The starting design is a 76-residue minibinder against a HEPN AbiU2-like domain-containing protein from Burkholderiaceae. Every structure and binding effect described here is computed by a model, not measured.

Target sequence: MALTRRQRLRRVGTVCCHTLRNLAYYRAWFEMEKPRANEQFWISVNGNFADVTVLEWCKVLADDKGKHHWTKVVRDERAFMIGLLARLGTDEVTWSAYVKAMRFLRDKFIAHLDDELLMTLPQLDVAKVSVVYLYTYLLENEDERDVFVDAPQNAVEWFDRFSDEARAIYHA

Starting binder: MKKIRTVKFKAEKGFKYTFRNIIHLVFDSTKKEGAKVLPLDEEKNAYKFVFSNGDIVTAYVDDDGDLVIIIEEDEE

Computed backbone of the complex, before any changes:
């Protein structure tokens, strides 16, 4: 039951878009002047957007044995990684630590909660930049036979659309 | 010039704050992400967050089940 390369490209692109949509919804909450105190519904919903963001991000950028990982669709892995590190302004060691922190966060902190636990909570701006980079890289370098012709052509614009949508809903 | 402020979220109708809820509410209350977190009391869901700029946040669930977030920062 192996996926074709075209199918893998489409699915990775879709997961990138899901990551960005949920992150946009989560971040729009930060833009509210005040949290909606005593609103258990919004606390739960906002947490779900963050959870989905982390889950989807890990599929494409952390789970290297998974069928949707970027290494399954990017042909020149070295060129991809050089560009990613340059875009993030970081090195491979720091990036590897970030990936581990995101995977740890996803796993619902199943790592120990004992007295010796020190946890690094990742900044989601890095997740945003990395997934925008991945999506854009696929459009520019891996789009064979118009795989992405019907897909969003600008990841940042798609993020901004969902931010605007969420802001309108949160202020309603 | 330290400032200490407290944000409290009430627990209603059997709602229980989880560690993940606490993380997101600390980030929302400070408008910051990225911290090191240290458990202070696992039974009370008490945690200390240390942000890179030196801001310190203590979060815990009180006896009423409400989440208390105490924020120590240098700016108003």

The binder's first helix lies against the target, with Arg20 forming a salt bridge to target Asp51, His24 hydrogen bonding to target Tyr26, and Ile23 and Phe27 resting on target Leu121. In its second strand, Ala35 and Val37 pair backbone to backbone with target Leu121 and Met119. Between helix and strand, Glu33 reaches target Arg27.

Each mutant is compared with the parent sequence, meaning the best design so far. Residues belong to the binder unless marked as the target's.

## Lys10 to Glu

The Lys10 to Glu mutant is predicted to engage the target about as strongly as the parent sequence. This loop position loses its backbone hydrogen bond to target Gln40 and now only grazes it, suggesting that the bond contributes little.

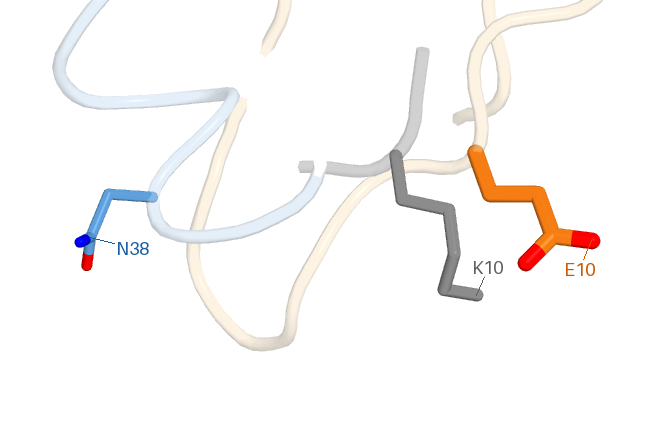
Lys10 to Glu near target Asn38, with the old side chain gray, the new one orange and target residues blue. Only one of the repeated predictions is pictured each time, with dashes for its possible hydrogen bonds; the discussion ignores those that don't recur across predictions.

## Val37 to Asn

Val37 to Asn is expected to leave the binder less able to bind. Valine suits a strand and covers target Leu121, roles that polar asparagine probably fills poorly, though the mutant cannot be placed reliably.

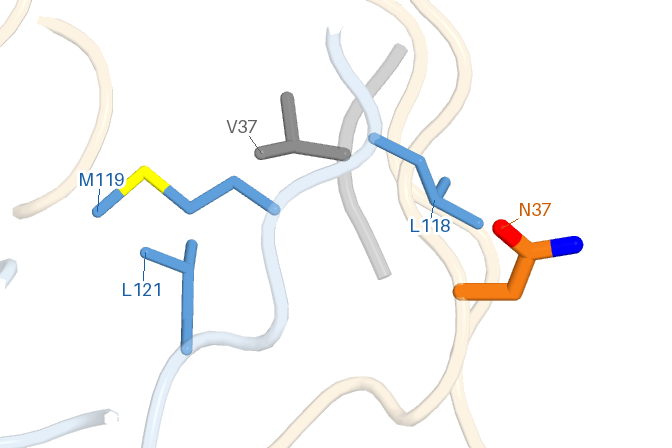
Val37 to Asn, overlaid on the parent's pose, beside target Leu118, Met119 and Leu121.

## Arg20 to Gln

Our model estimates that Arg20 to Gln hardly changes binding. Glutamine cannot keep the salt bridge to target Asp51, so that pairing may be dispensable, but the mutant's pose is uncertain.

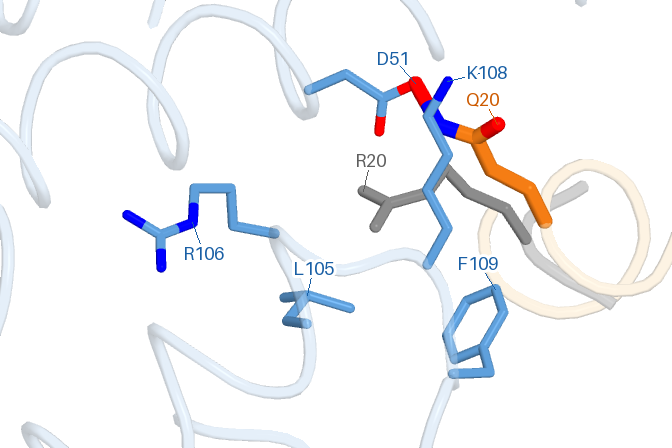
Arg20 to Gln near target Asp51 and Phe109.

## Ile23 to Val

The Ile23 to Val mutant is predicted to bind about as well as the parent sequence. The smaller side chain still reaches target Leu121 from the helix, which seems sufficient.

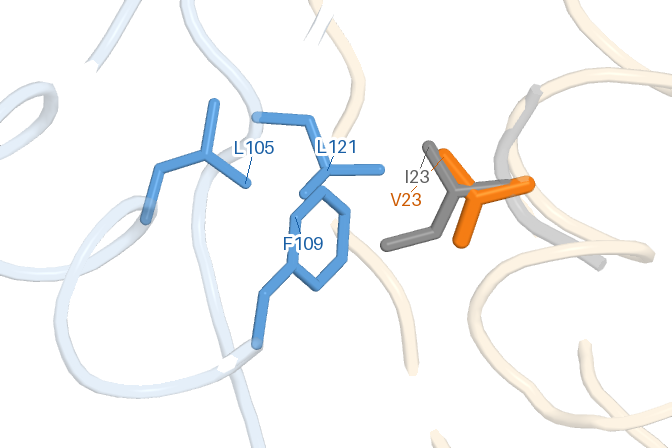
Ile23 to Val facing target Leu105, Phe109 and Leu121.

## Glu33 to Ile

Glu33 to Ile is expected to weaken binding. No dependable pose emerges, but isoleucine lacks the carboxylate that pairs with target Arg27 and hydrogen bonds to the backbone of target Leu124, a likely cause.

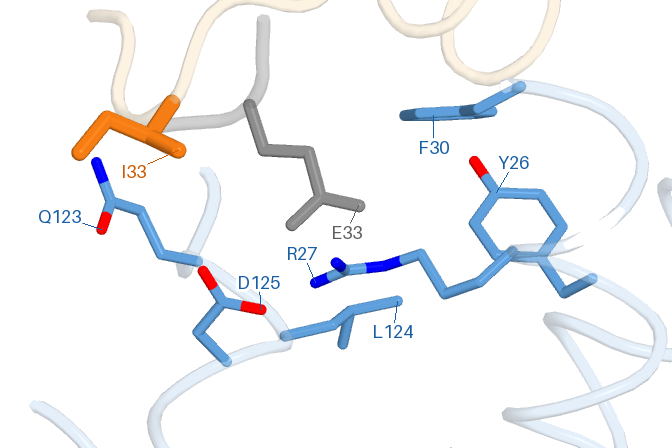
Glu33 to Ile, overlaid on the parent's pose, near target Arg27 and Leu124.

## Arg20 to Leu

Our model estimates that Arg20 to Leu leaves binding much the same. A second uncharged replacement again hints that the bridge to target Asp51 adds little, although this pose is also unresolved.

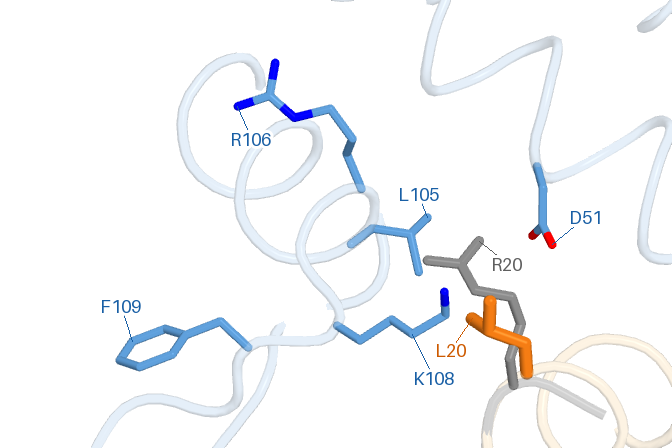
Arg20 to Leu near target Asp51, Lys108 and Phe109.

## Glu33 to Asp

The Glu33 to Asp mutant is predicted to engage the target far more strongly than the parent sequence. Aspartate, one carbon shorter, keeps the salt bridge to target Arg27 and the hydrogen bond to target Leu124, but no longer sits close to target Asp125. It plausibly preserves the attraction while easing repulsion between acids. Lys31 also settles against target Phe30. Asp33 is carried forward.

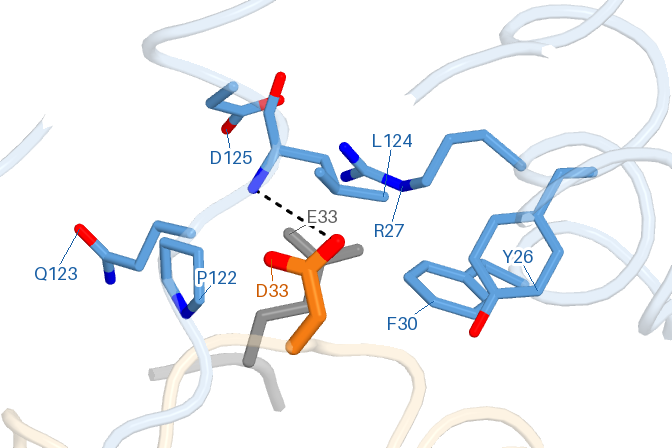
Glu33 to Asp among target Arg27, Leu124 and Asp125.

## Phe19 to Val

Phe19 to Val is expected to leave the binder about as able to bind. This helix position trades target Met119 for target Phe109, one hydrophobic contact perhaps compensating for the other.

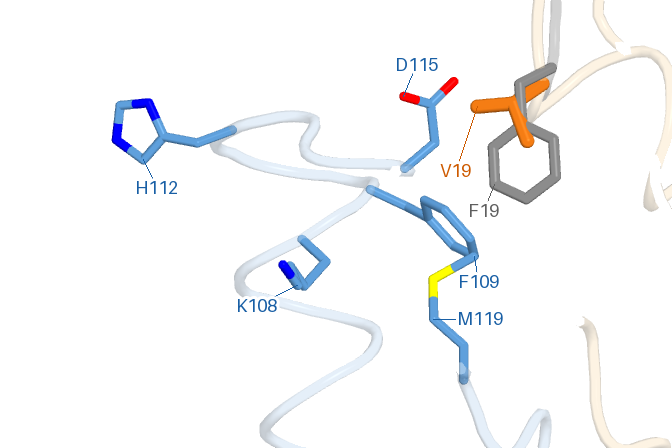
Phe19 to Val near target Phe109 and Met119.

## Asp28 to Arg

Our model estimates that Asp28 to Arg greatly boosts binding. Aspartate at this helix position touches only target Trp29. Arginine lies along both target Trp29 and Phe30 and hydrogen bonds to the backbone of target Met32, while His24 and Leu25 also gain contact with the tryptophan. A long, positively charged side chain suits aromatic rings and backbone carbonyls, which may explain the gain. Arg28 joins the parent sequence.

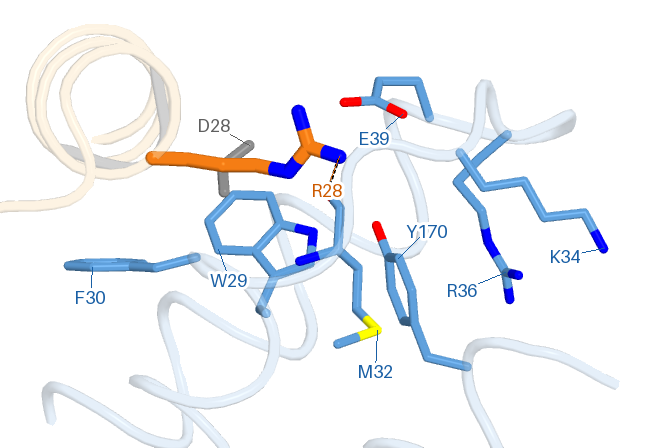
Asp28 to Arg beside target Trp29, Phe30 and Met32.

## Arg28 to Trp

The Arg28 to Trp mutant is predicted to bind less strongly than the parent sequence. Tryptophan contacts target Trp29 and Lys34 but gives up target Phe30 and Met32, and His24 and Leu25 lose touch with target Trp29. Bulk alone apparently cannot replace arginine.

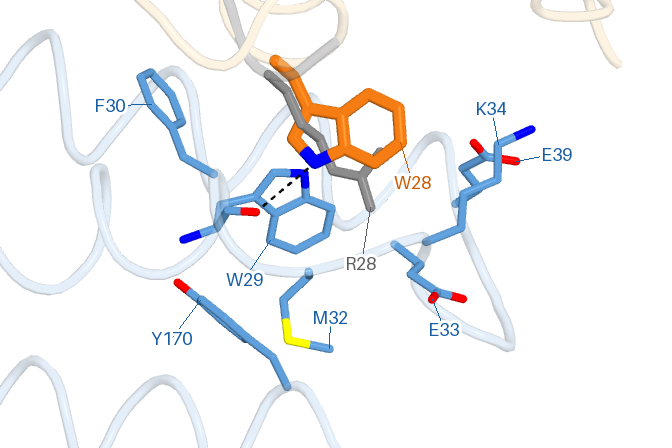
Arg28 to Trp beside target Trp29 and Lys34.

## Glu12 to Met

Glu12 to Met is expected to leave binding essentially as it is. Methionine keeps this loop's contact with target Gln40 and adds target Glu39, polar neighbors that probably offer a hydrophobic side chain little.

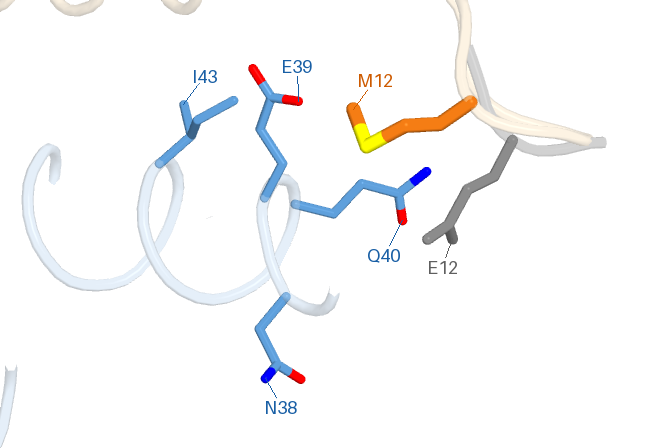
Glu12 to Met near target Glu39 and Gln40.

## Phe27 to Arg

Our model estimates that Phe27 to Arg has little effect on binding. Arginine keeps the helix's contact with target Phe30 and loses target Leu121, but meets target Tyr26 and Leu124 and hydrogen bonds to the backbone of target Pro122. The exchange seems roughly even.

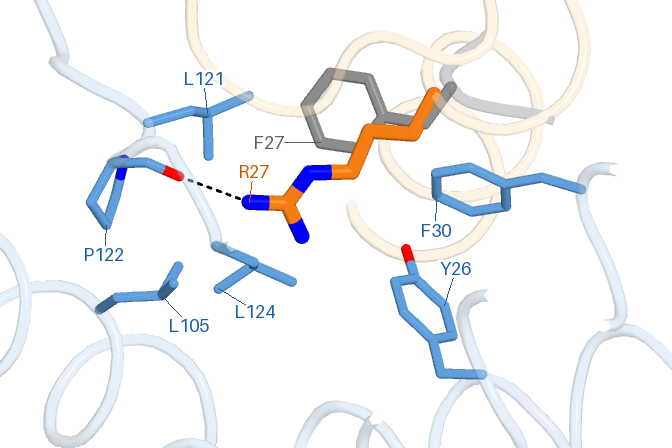
Phe27 to Arg among target Tyr26, Phe30, Leu121 and Pro122.

## Ala35 to Phe

The Ala35 to Phe mutant is predicted to engage the target far less strongly than the parent sequence. The backbone bond to target Leu121 survives and the new ring lies against that leucine, but Ile23 and Val37 both lose contact with it. The ring appears to crowd out existing packing.

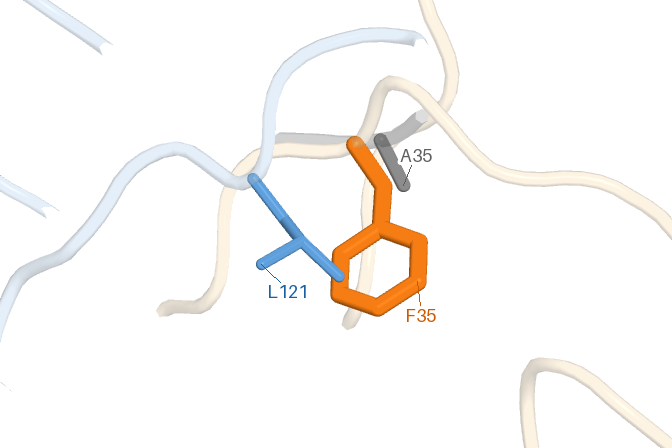
Ala35 to Phe beside target Leu121.

## Asn21 to Ile

Asn21 to Ile is expected to leave the binder about equally able to bind. Either residue touches target Ile43 from the helix, and making the contact more hydrophobic brings no evident benefit.

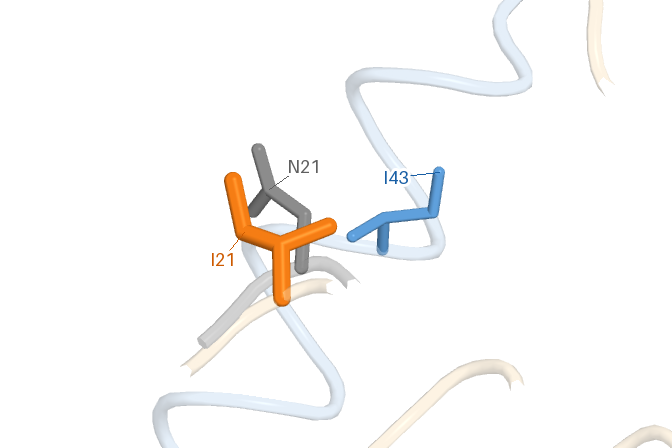
Asn21 to Ile beside target Ile43.

## Arg28 to Asn

Our model estimates that Arg28 to Asn diminishes binding. Asparagine touches target Trp29 and bonds to its backbone, but misses target Phe30 and Met32. Aspartate and tryptophan miss them too, suggesting that arginine's advantage lies in reaching both.

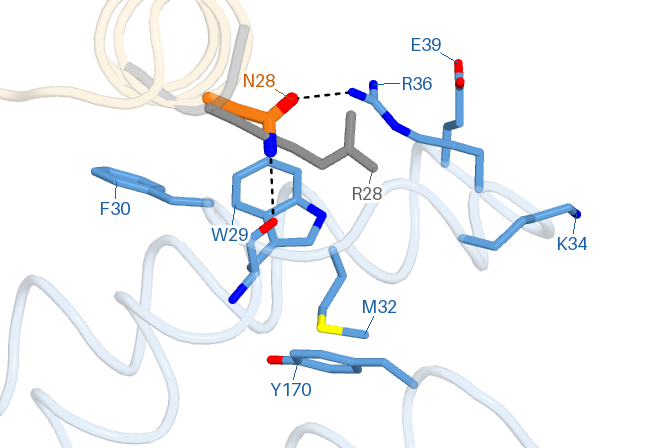
Arg28 to Asn near target Trp29, Phe30 and Met32.

## Val37 to Ile

The Val37 to Ile mutant is predicted to bind about as strongly as the parent sequence. Both the backbone pairing with target Met119 and the contact with target Leu121 persist. Unlike asparagine, isoleucine shares valine's branched, hydrophobic character, which is probably what matters.

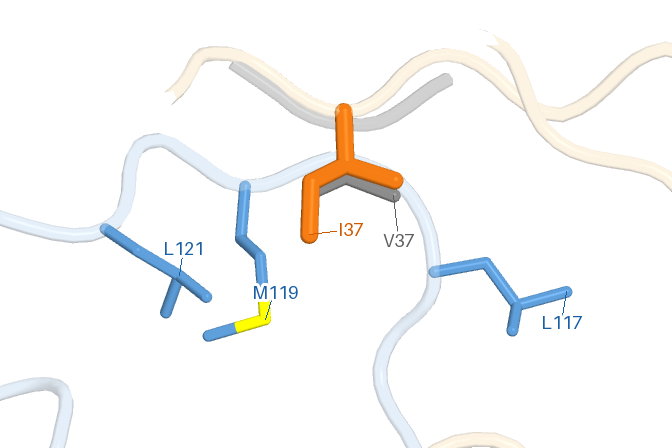
Val37 to Ile beside target Met119 and Leu121.

## Arg20 to Phe

Arg20 to Phe is expected to leave the binder better able to bind. Arginine's contacts with target Gly47, Asp51 and Phe109 give way to a ring resting on target Lys108 and Met119. Phe19 now touches target Leu118, and Val37 gains a backbone hydrogen bond to it. Since glutamine and leucine make little difference, albeit in an earlier parent sequence, aromatic packing is a likelier cause than loss of charge. Phe20 is kept.

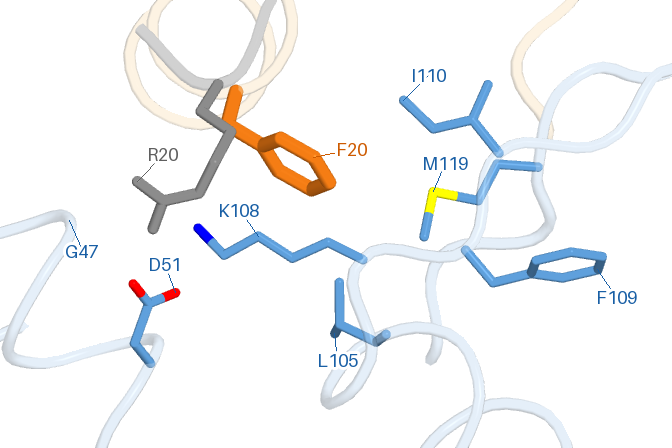
Arg20 to Phe among target Asp51, Lys108 and Met119.

## The best design and what the target favors

The best design combines Glu33 to Asp, Asp28 to Arg and Arg20 to Phe. Its interface is modelled with confidence, and its predicted binding is far better than the starting design's.

Final binder: MKKIRTVKFKAEKGFKYTFFNIIHLVFRSTKKDGAKVLPLDEEKNAYKFVFSNGDIVTAYVDDDGDLVIIIEEDEE

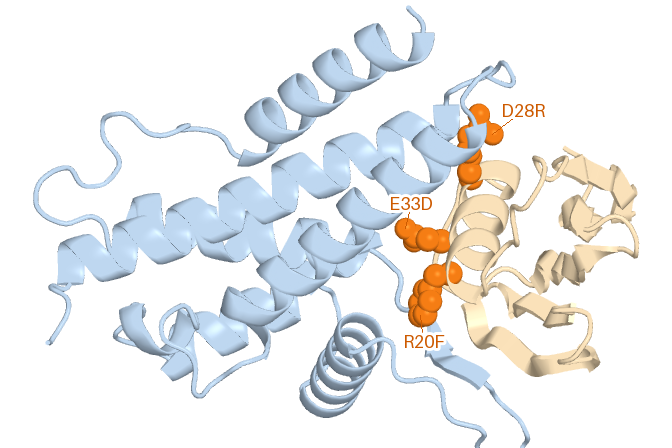
The final complex, with the target pale blue, the binder pale orange, and Phe20, Arg28 and Asp33 as orange spheres.

The predictions favor a binder strand that pairs with the target strand from Leu118 to Leu121, with a small residue at position 35 and branched hydrophobic residues at 23 and 37 around target Leu121. On the helix, they favor arginine at 28, spanning target Trp29 and Phe30 to reach the backbone of target Met32, and phenylalanine at 20 against target Lys108 and Met119. Loop position 33 does best with a short acid that meets target Arg27 while staying clear of target Asp125.

Positions 10, 12, 19, 21 and 27 tolerate the replacements tried. The predictions argue against a polar residue such as asparagine at 37, a hydrophobic one at 33, tryptophan or short polar residues at 28, and especially a bulky ring at 35.